Q: The target is a phage tail protein from Bacteroidota, with this sequence: MTSKRYYISLDDKIIGTTELEKADAPMGIVFGQIQFNDIIFGYDFFKKYCLENIIELADSYPEDKFISTRTIEKLKVINEKGIEIKSKGNQVSGMDGDEFEITLEGVAYPFFEEEFPHHVTAYNDQFKESE

The starting design is a 63-residue minibinder: RREQIRMEHELKQLEKRAERYLKVYEDYKETGELPDGMDPEKLEIDLENAQQEAREYRAKVEQ

Backbone model:
């Protein structure tokens, strides 16, 4: 059995992986939990990175070590074949160092259906149950 | 405290989702055009579901 694994690159360096296990298929959105390569990645890392690179935060609760970014242009998600999942924007959000999620927004069709056919199938299946 | 922060973040995500569907629906009504991958019949259902999910979760967060 294989689950899909995607590599997360920041400034051309792999910082972790994700399965992009959740989706909003009609909107071209995929998201999932991040598994970072190193414990240095987390709230403090992304807070510093965004400050230094002048990237706005969508949300921040410093007392609880929660951060949510806006699009990080140098952050890319790459499939196992080395193909970038192109999107209109991304978001990294999470708390502490091991409760982080990545979101890709605006992944275009037909690429979305080609890369994530299981998400398209799951979306369509929900309408069978409503009837 | 940590659980409350998670819930508030999830609520914001659900409200954003509903807002995205509303915008697509309004644009469709005005222009007749939909993004690739969308079906007009499913769009109305998706919008209603997204709005309902956000309302239900907001009630949960505010308890």
């Amino acid at each position: 059995m294989t689950s899909k694994r995607y590599y997360i690159s920041l400034d051309d360096k792999i910082i972790g992986t994700t399965e992009l296990e959740k989706a909003d298929a009609p909107m071209g959105i995929v998201f999932g939990q991040i598994q970072f390569n190193d414990i240095i990645f987390g709230y403090d890392f992304f807070k510093k990175y965004c400050l230094e690179n002048i990237i706005e935060l969508a949300d921040s609760y410093p007392e609880d070590k929660f951060i949510s970014t806006r699009t990080i242009e140098k952050l890319k998600v790459i499939n196992e074949k080395g193909i970038e999942i192109k999107s209109k924007g991304n978001q990294v959000s999470g708390m502490d160092g091991d409760e982080f999620e990545i979101t890709l927004e605006g992944v275009a069709y037909p690429f979305f259906e080609e890369e994530f056919p299981h998400h398209v199938t799951a979306y369509n299946d929900q309408f069978k149950e409503s009837e | 405290r940590r659980e409350q922060i998670r819930m508030e973040h999830e609520l914001k995500q659900l409200e954003k989702r509903a807002e995205r569907y509303l915008k697509v629906y309004e644009d469709y009504k005005e222009t007749g055009e939909l993004p690739d991958g969308m079906d007009p019949e499913k769009l109305e259902i998706d919008l209603e579901n997204a709005q309902q999910e956000a309302r239900e979760y907001r009630a949960k967060v505010e308890q």

A: All the structures and changes in binding described here are predicted, not measured.

Q: What does R17K/Y21A do to the starting design?

A: It makes a far poorer predicted binder. In the binder's first helix, Arg17 forms a salt bridge with target Asp24, while Tyr21 hydrogen-bonds to that aspartate and lies against target Pro26 and Met27. The variant cannot be placed reliably on the target. Lysine keeps the charge whereas alanine loses the whole ring, so Y21A is the likelier cause, though it is not isolated. The starting design remains the template on which variants are built.

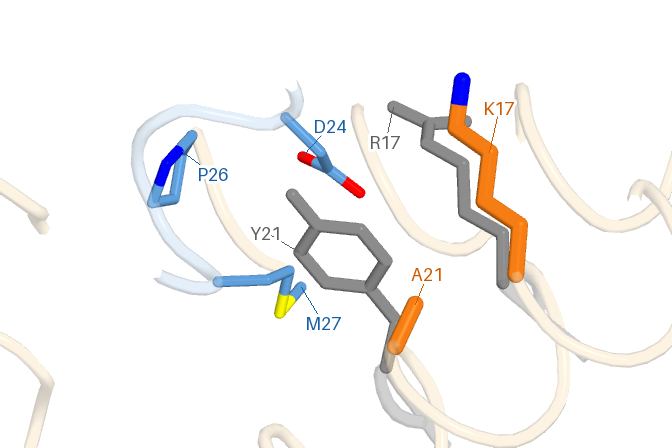
Y21A and R17K beside target Asp24, Pro26 and Met27, with old side chains gray, new ones orange and target residues blue. These views use one predicted model apiece and draw its polar contacts as dashes; the description keeps to bonds found in a majority of the models.

Q: How does R6V/D46W fare?

A: This is also a much poorer predicted binder, with no dependable bound structure. In the template, Arg6 of the first helix pairs with target Glu99, and Asp46 of the second hydrogen-bonds to target Tyr123. Valine cannot form the salt bridge, and tryptophan puts bulk where a small hydrogen-bond acceptor sits. Either could be responsible.

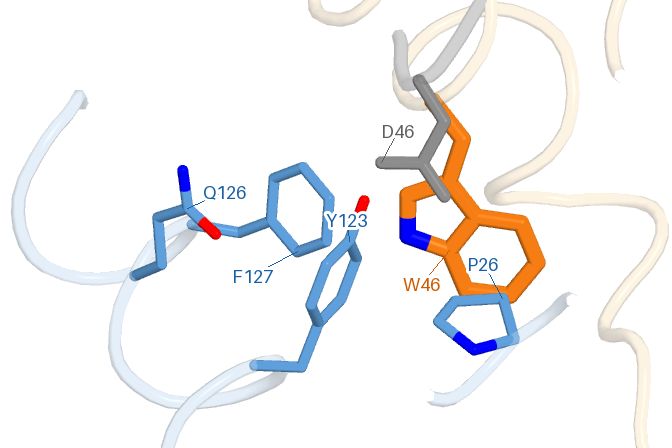
D46W with target Pro26, Tyr123, Gln126 and Phe127.

Q: And R20W/Y21M?

A: The pair gives a far poorer predicted binder. Binder Arg20 rests against target Met27 and Ile29 and forms a salt bridge with Glu105. Tryptophan still reaches Ile29 and Glu105, but loses Met27 and the charge pairing. Next door, binder Met21 keeps only Met27, giving up tyrosine's contacts with Asp24 and Pro26. This patch seems to favor side chains that combine a nonpolar body with a polar tip.

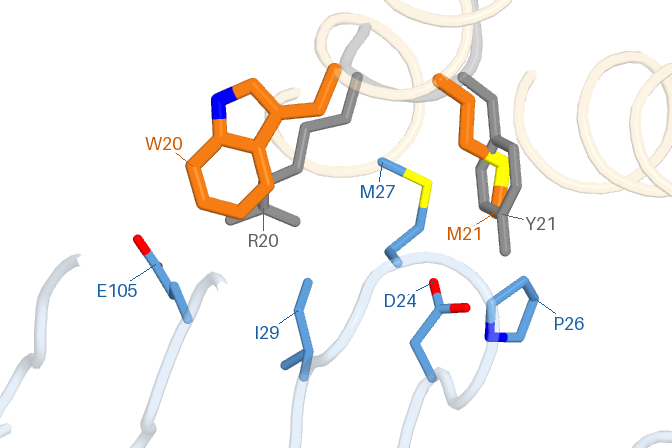
R20W and Y21M with target Asp24, Pro26, Met27, Ile29 and Glu105.

Q: What about R6A/R20V?

A: It is a poorer predicted binder. Binder Ala6 only grazes target Met95, and Val20 keeps target Met27 but not Ile29. The salt bridges to target Glu99 and Glu105 vanish, and binder Arg1 no longer lies against target Asp64. Taking positive charge away from an acidic surface is a plausible cause.

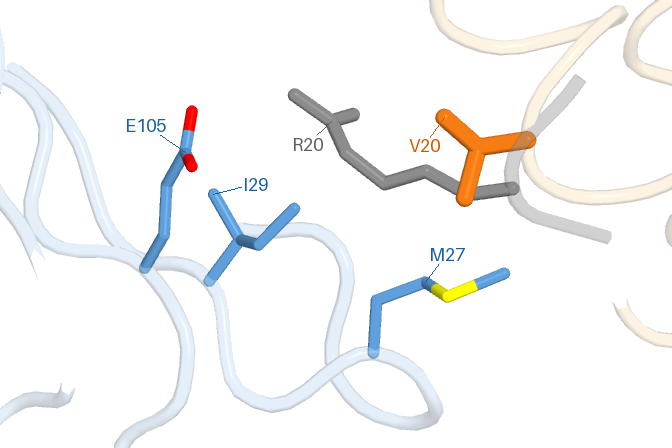
R20V with target Met27, Ile29 and Glu105.

Q: What happens with I5M/D46E?

A: The result is a far poorer predicted binder, without a trustworthy position on the target. Binder Ile5, in the first helix, nestles among target Tyr61, Asp64, Phe66 and Met95. Methionine is also hydrophobic, but longer and more flexible. Glutamate keeps the charge of binder Asp46 but may overshoot its hydrogen bond to target Tyr123. Shape appears to matter at one or both positions.

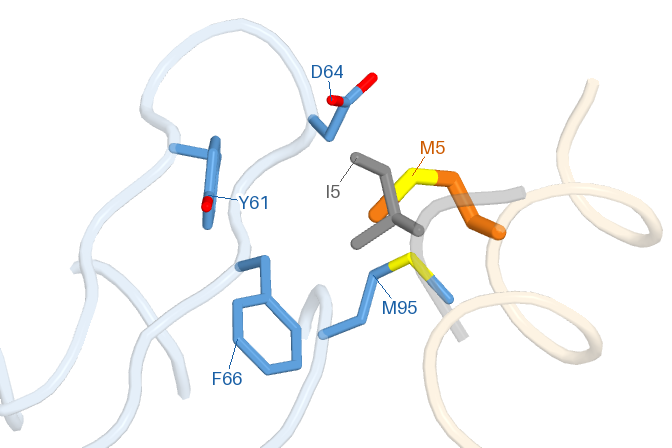
I5M among target Tyr61, Asp64, Phe66 and Met95.

Q: And I5V/D46F, at the same positions?

A: That variant is a poorer predicted binder than the template. The shorter Val5 of the binder no longer reaches target Tyr61. Binder Phe46 meets target Pro26, Tyr123 and Phe127 but cannot make aspartate's hydrogen bond. Binder Met38 and Lys42 also lose touch with target Met27 and Tyr123, respectively. The added aromatic contact apparently does not offset these losses.

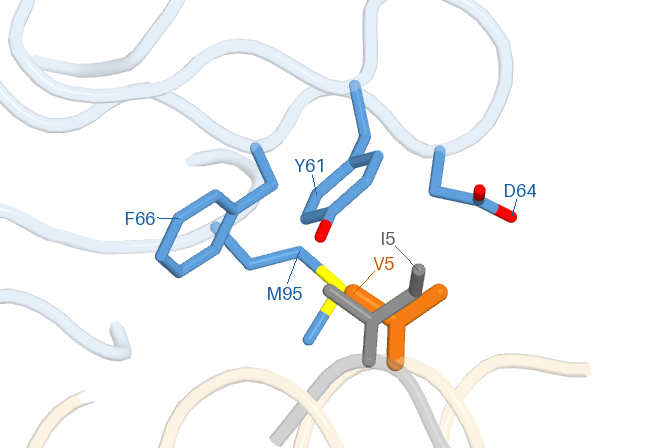
I5V among target Tyr61, Asp64, Phe66 and Met95.

Q: What comes of K12Y/K42I?

A: A much poorer predicted binder, whose bound arrangement is too uncertain to read. In the template's first helix, Lys12 pairs with target Asp59 and hydrogen-bonds to Tyr61. In its second, Lys42 lies along target Tyr123 and Phe127 and hydrogen-bonds to Asn124. Both replacements remove a charged amino group, which may explain the result, but their effects cannot be separated.

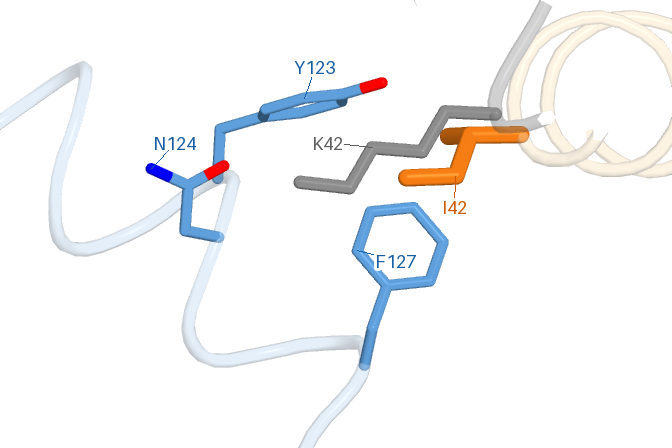
K42I with target Tyr123, Asn124 and Phe127.

Q: How about M38V/K42H?

A: This is a better predicted binder, and it becomes the template. In the binder's loop, Val38 keeps methionine's contact with target Pro26 but not with Met27. Binder His42 stays against target Phe127, giving up Tyr123 and Asn124, and binder Arg1 loses its hold on target Asp64. These losses do not explain the gain. Less flexible side chains might cost less to fix in place, but that is conjecture.

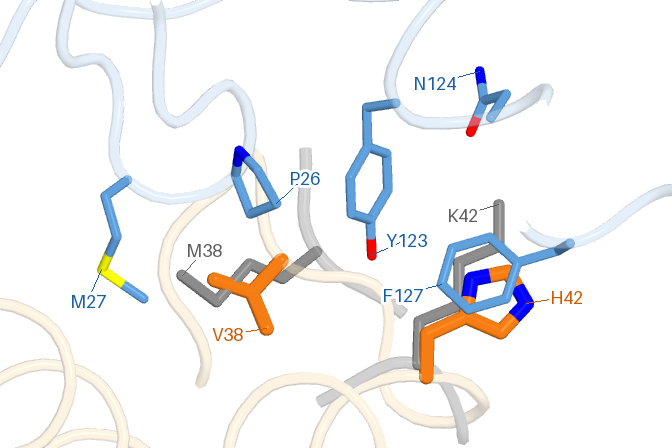
K42H and M38V with target Pro26, Met27, Tyr123, Asn124 and Phe127.

Q: What does R1S/Q13K do on that template?

A: It yields a better predicted binder again, so both replacements are carried forward. In the binder's first helix, Gln13 only brushes target Gln91, whereas Lys13 forms a salt bridge with target Glu101. At the binder's N-terminus, Arg1 has no stable contact, and serine just grazes target Asp64. The new charge pair is the most evident explanation, although serine may contribute.

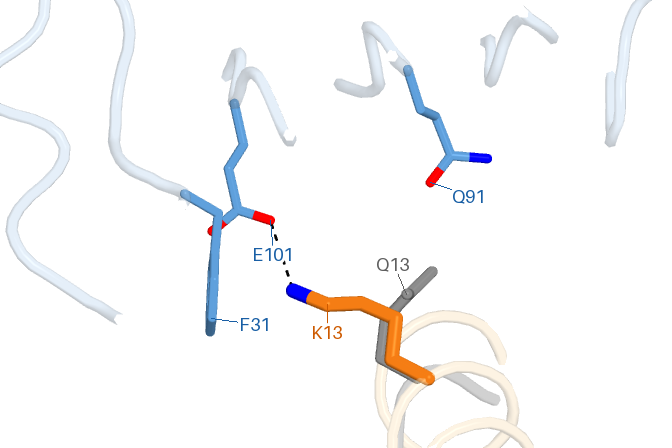
Q13K with target Phe31, Gln91 and Glu101.

Q: What about H9W/N49T?

A: It is about as good a predicted binder as the template, which stays. Binder His9, in the first helix, touches target Phe66 and hydrogen-bonds to Ser93. Tryptophan spreads across Phe66, Ser93, Gly94 and Glu101 without that bond. In the binder's second helix, Thr49 drops a faint contact with target Gln126. Binder Arg2 gains a salbridge to target Glu99 but loses Met95 and a hydrogen bond to the Asp64 backbone. The gains and losses may cancel.

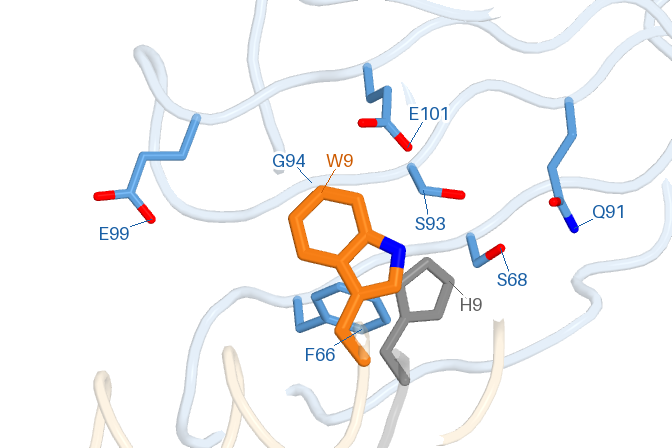
H9W with target Phe66, Ser93, Gly94 and Glu101.

Q: And R2K/Y21Q?

A: That makes a far poorer predicted binder. Early in the binder's first helix, Lys2 keeps arginine's contact with target Met95 and its salt bridge with Asp96, but loses Asp64, including the backbone hydrogen bond. Binder Gln21 holds target Met27 but not Asp24 or Pro26, and the bridge from binder Arg17 to Asp24 goes too. Each variant lacking Tyr21 has fared badly, which suggests its ring and hydroxyl matter, though another replacement always accompanies its loss.

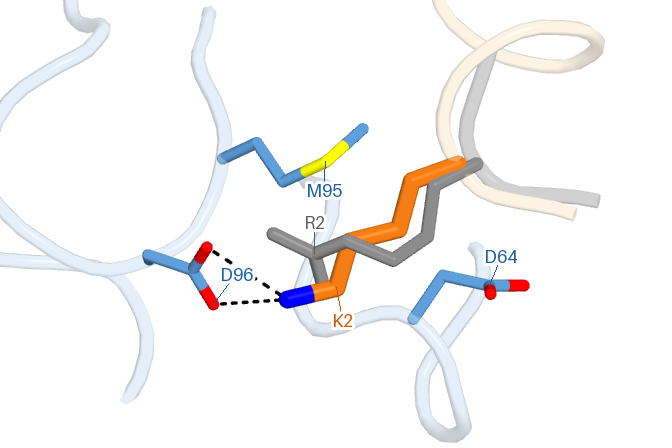
R2K with target Asp64, Met95 and Asp96.

Q: How does R6A/D46L turn out?

A: It too is a much poorer predicted binder. Binder Ala6 loses the salt bridge to target Glu99 and most of the contact with Met95. Binder Leu46 lies against target Tyr123 and Phe127 but offers no hydrogen bond. Binder Asp36 now meets target Tyr109, and binder His42 hydrogen-bonds to Tyr123, apparently without making up for what is lost.

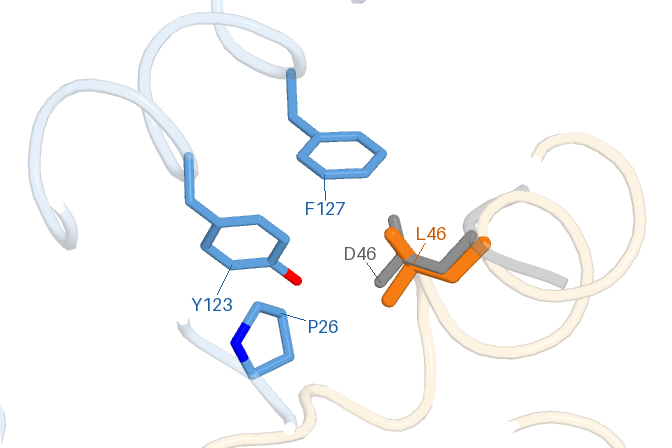
D46L with target Pro26, Tyr123 and Phe127.

Q: What is the effect of R6L/E10Q?

A: The variant is a comparable predicted binder and is not kept. Binder Leu6 gives up target Glu99 but sits against Phe66 and Met95, while binder Arg2 takes over the Glu99 bridge and releases the target's Asp64 backbone. Neither side chain at binder position 10 makes lasting contact. Position 6 thus seems able to do without charge when the side chain covers the hydrophobic patch and a neighbor pairs with the glutamate.

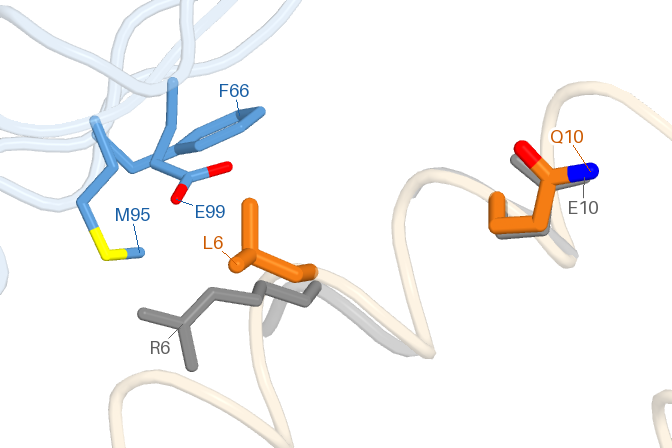
R6L and E10Q with target Phe66, Met95 and Glu99.

Q: What about K16A/V38M?

A: A poorer predicted binder results. Lys16, in the template's first helix, forms a salt bridge with target Glu105, and alanine makes no stable contact. Restoring binder Met38 recovers target Met27 alongside Pro26. The lost bridge is a reasonable suspect, but this also reverses part of an earlier favorable pair, so both replacements may count.

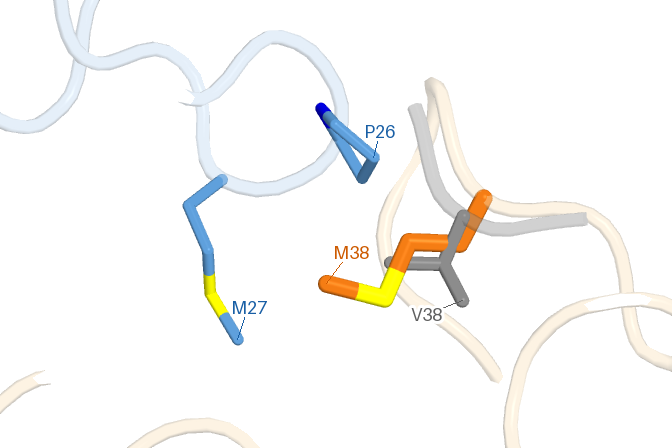
V38M with target Pro26 and Met27.

Q: And H9Q/H42W?

A: As a predicted binder it is about level with the template, which is retained. Binder Gln9 stays against target Phe66 and hydrogen-bonds to Asp59 instead of Ser93, perhaps an even trade. Binder Trp42 touches target Phe127 as histidine does, while binder Ile45 loses that contact, so the larger ring seems to add little.

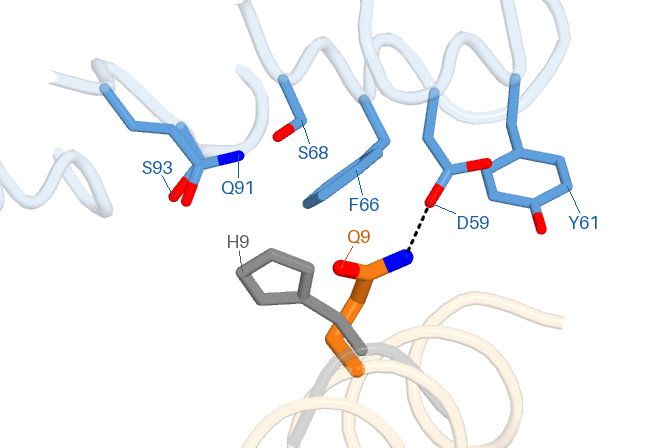
H9Q with target Asp59, Tyr61, Phe66 and Ser93.

Q: How does R17Q/H42R compare?

A: It is neither a better nor a poorer predicted binder to any clear degree, and the template stands. Binder Gln17 hydrogen-bonds to target Asp24 in place of the salt bridge. Binder Arg42 keeps target Phe127 and adds Tyr123 and a hydrogen bond to Asn124, much like the original lysine. Either both replacements are tolerated or one offsets the other.

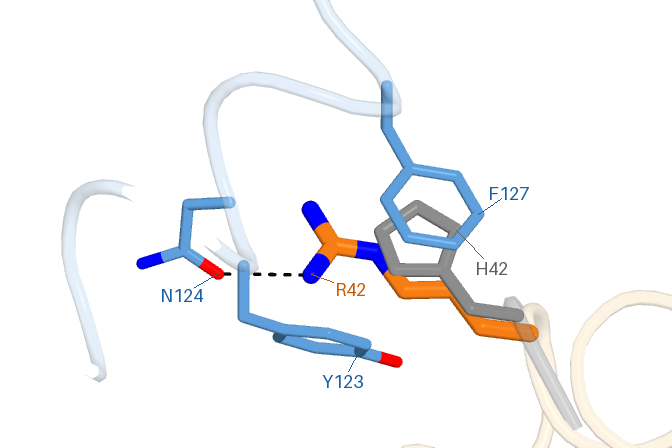
H42R with target Tyr123, Asn124 and Phe127.

Q: What does D36V/I45Y give?

A: A roughly equivalent predicted binder, so neither replacement is adopted. In the binder's loop, Val36 settles against target Tyr109, which aspartate only skims. In the second helix, binder Tyr45 meets target Phe127 as isoleucine does. Nonpolar contact suits these aromatic residues, yet it brings no evident benefit here.

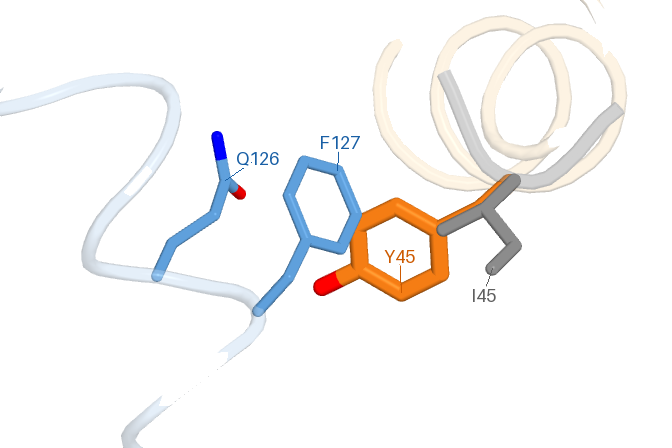
I45Y with target Gln126 and Phe127.

Q: Which design is best overall?

A: The template carrying R1S/Q13K/M38V/K42H, a far better predicted binder than the start, with a confidently modelled interface. Its sequence is: SREQIRMEHELKKLEKRAERYLKVYEDYKETGELPDGVDPEHLEIDLENAQQEAREYRAKVEQ

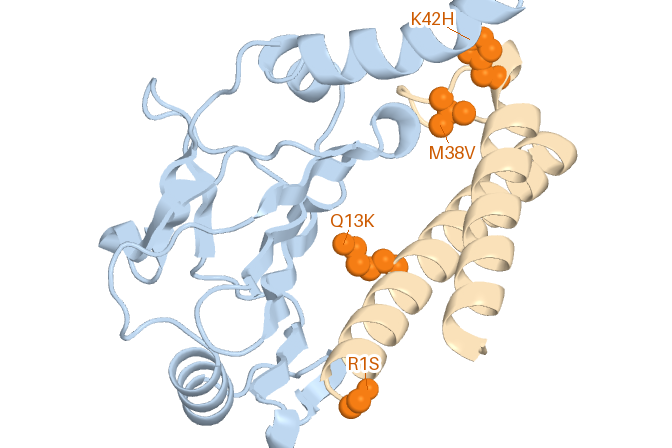
The whole final complex, with the target pale blue, the binder pale orange and the side chains of R1S/Q13K/M38V/K42H as orange spheres.

Q: What does this target want from a binder?

A: The predictions favor a first helix lined with positive side chains facing the target's acids. Binder Arg2, Arg6, Lys12, Lys13, Lys16 and Arg17 pair with target Asp96, Glu99, Asp59, Glu101, Glu105 and Asp24, respectively. Among these, they favor well-fitted nonpolar contact: binder Ile5 against target Tyr61, Phe66 and Met95, and binder Arg20, Tyr21 and Val24 around target Met27, with the tyrosine also bonding to Asp24.

Beyond that helix, they favor binder Val38 and His42 together, against target Pro26 and Phe127, and a short hydrogen-bond acceptor, binder Asp46, at target Tyr123. Binder positions 9, 42 and 45 accept some variety, and Leu6 and Gln17 are tolerated in the pairs tried.

The predictions argue against replacing binder Ile5, Arg20, Tyr21 or Asp46, shrinking position 6 to alanine or valine, or removing the charge of Lys12 or Lys16, though each warning rests on paired replacements. Above all, they discourage trading a well-placed polar contact for hydrophobic bulk when nothing nearby makes up the loss.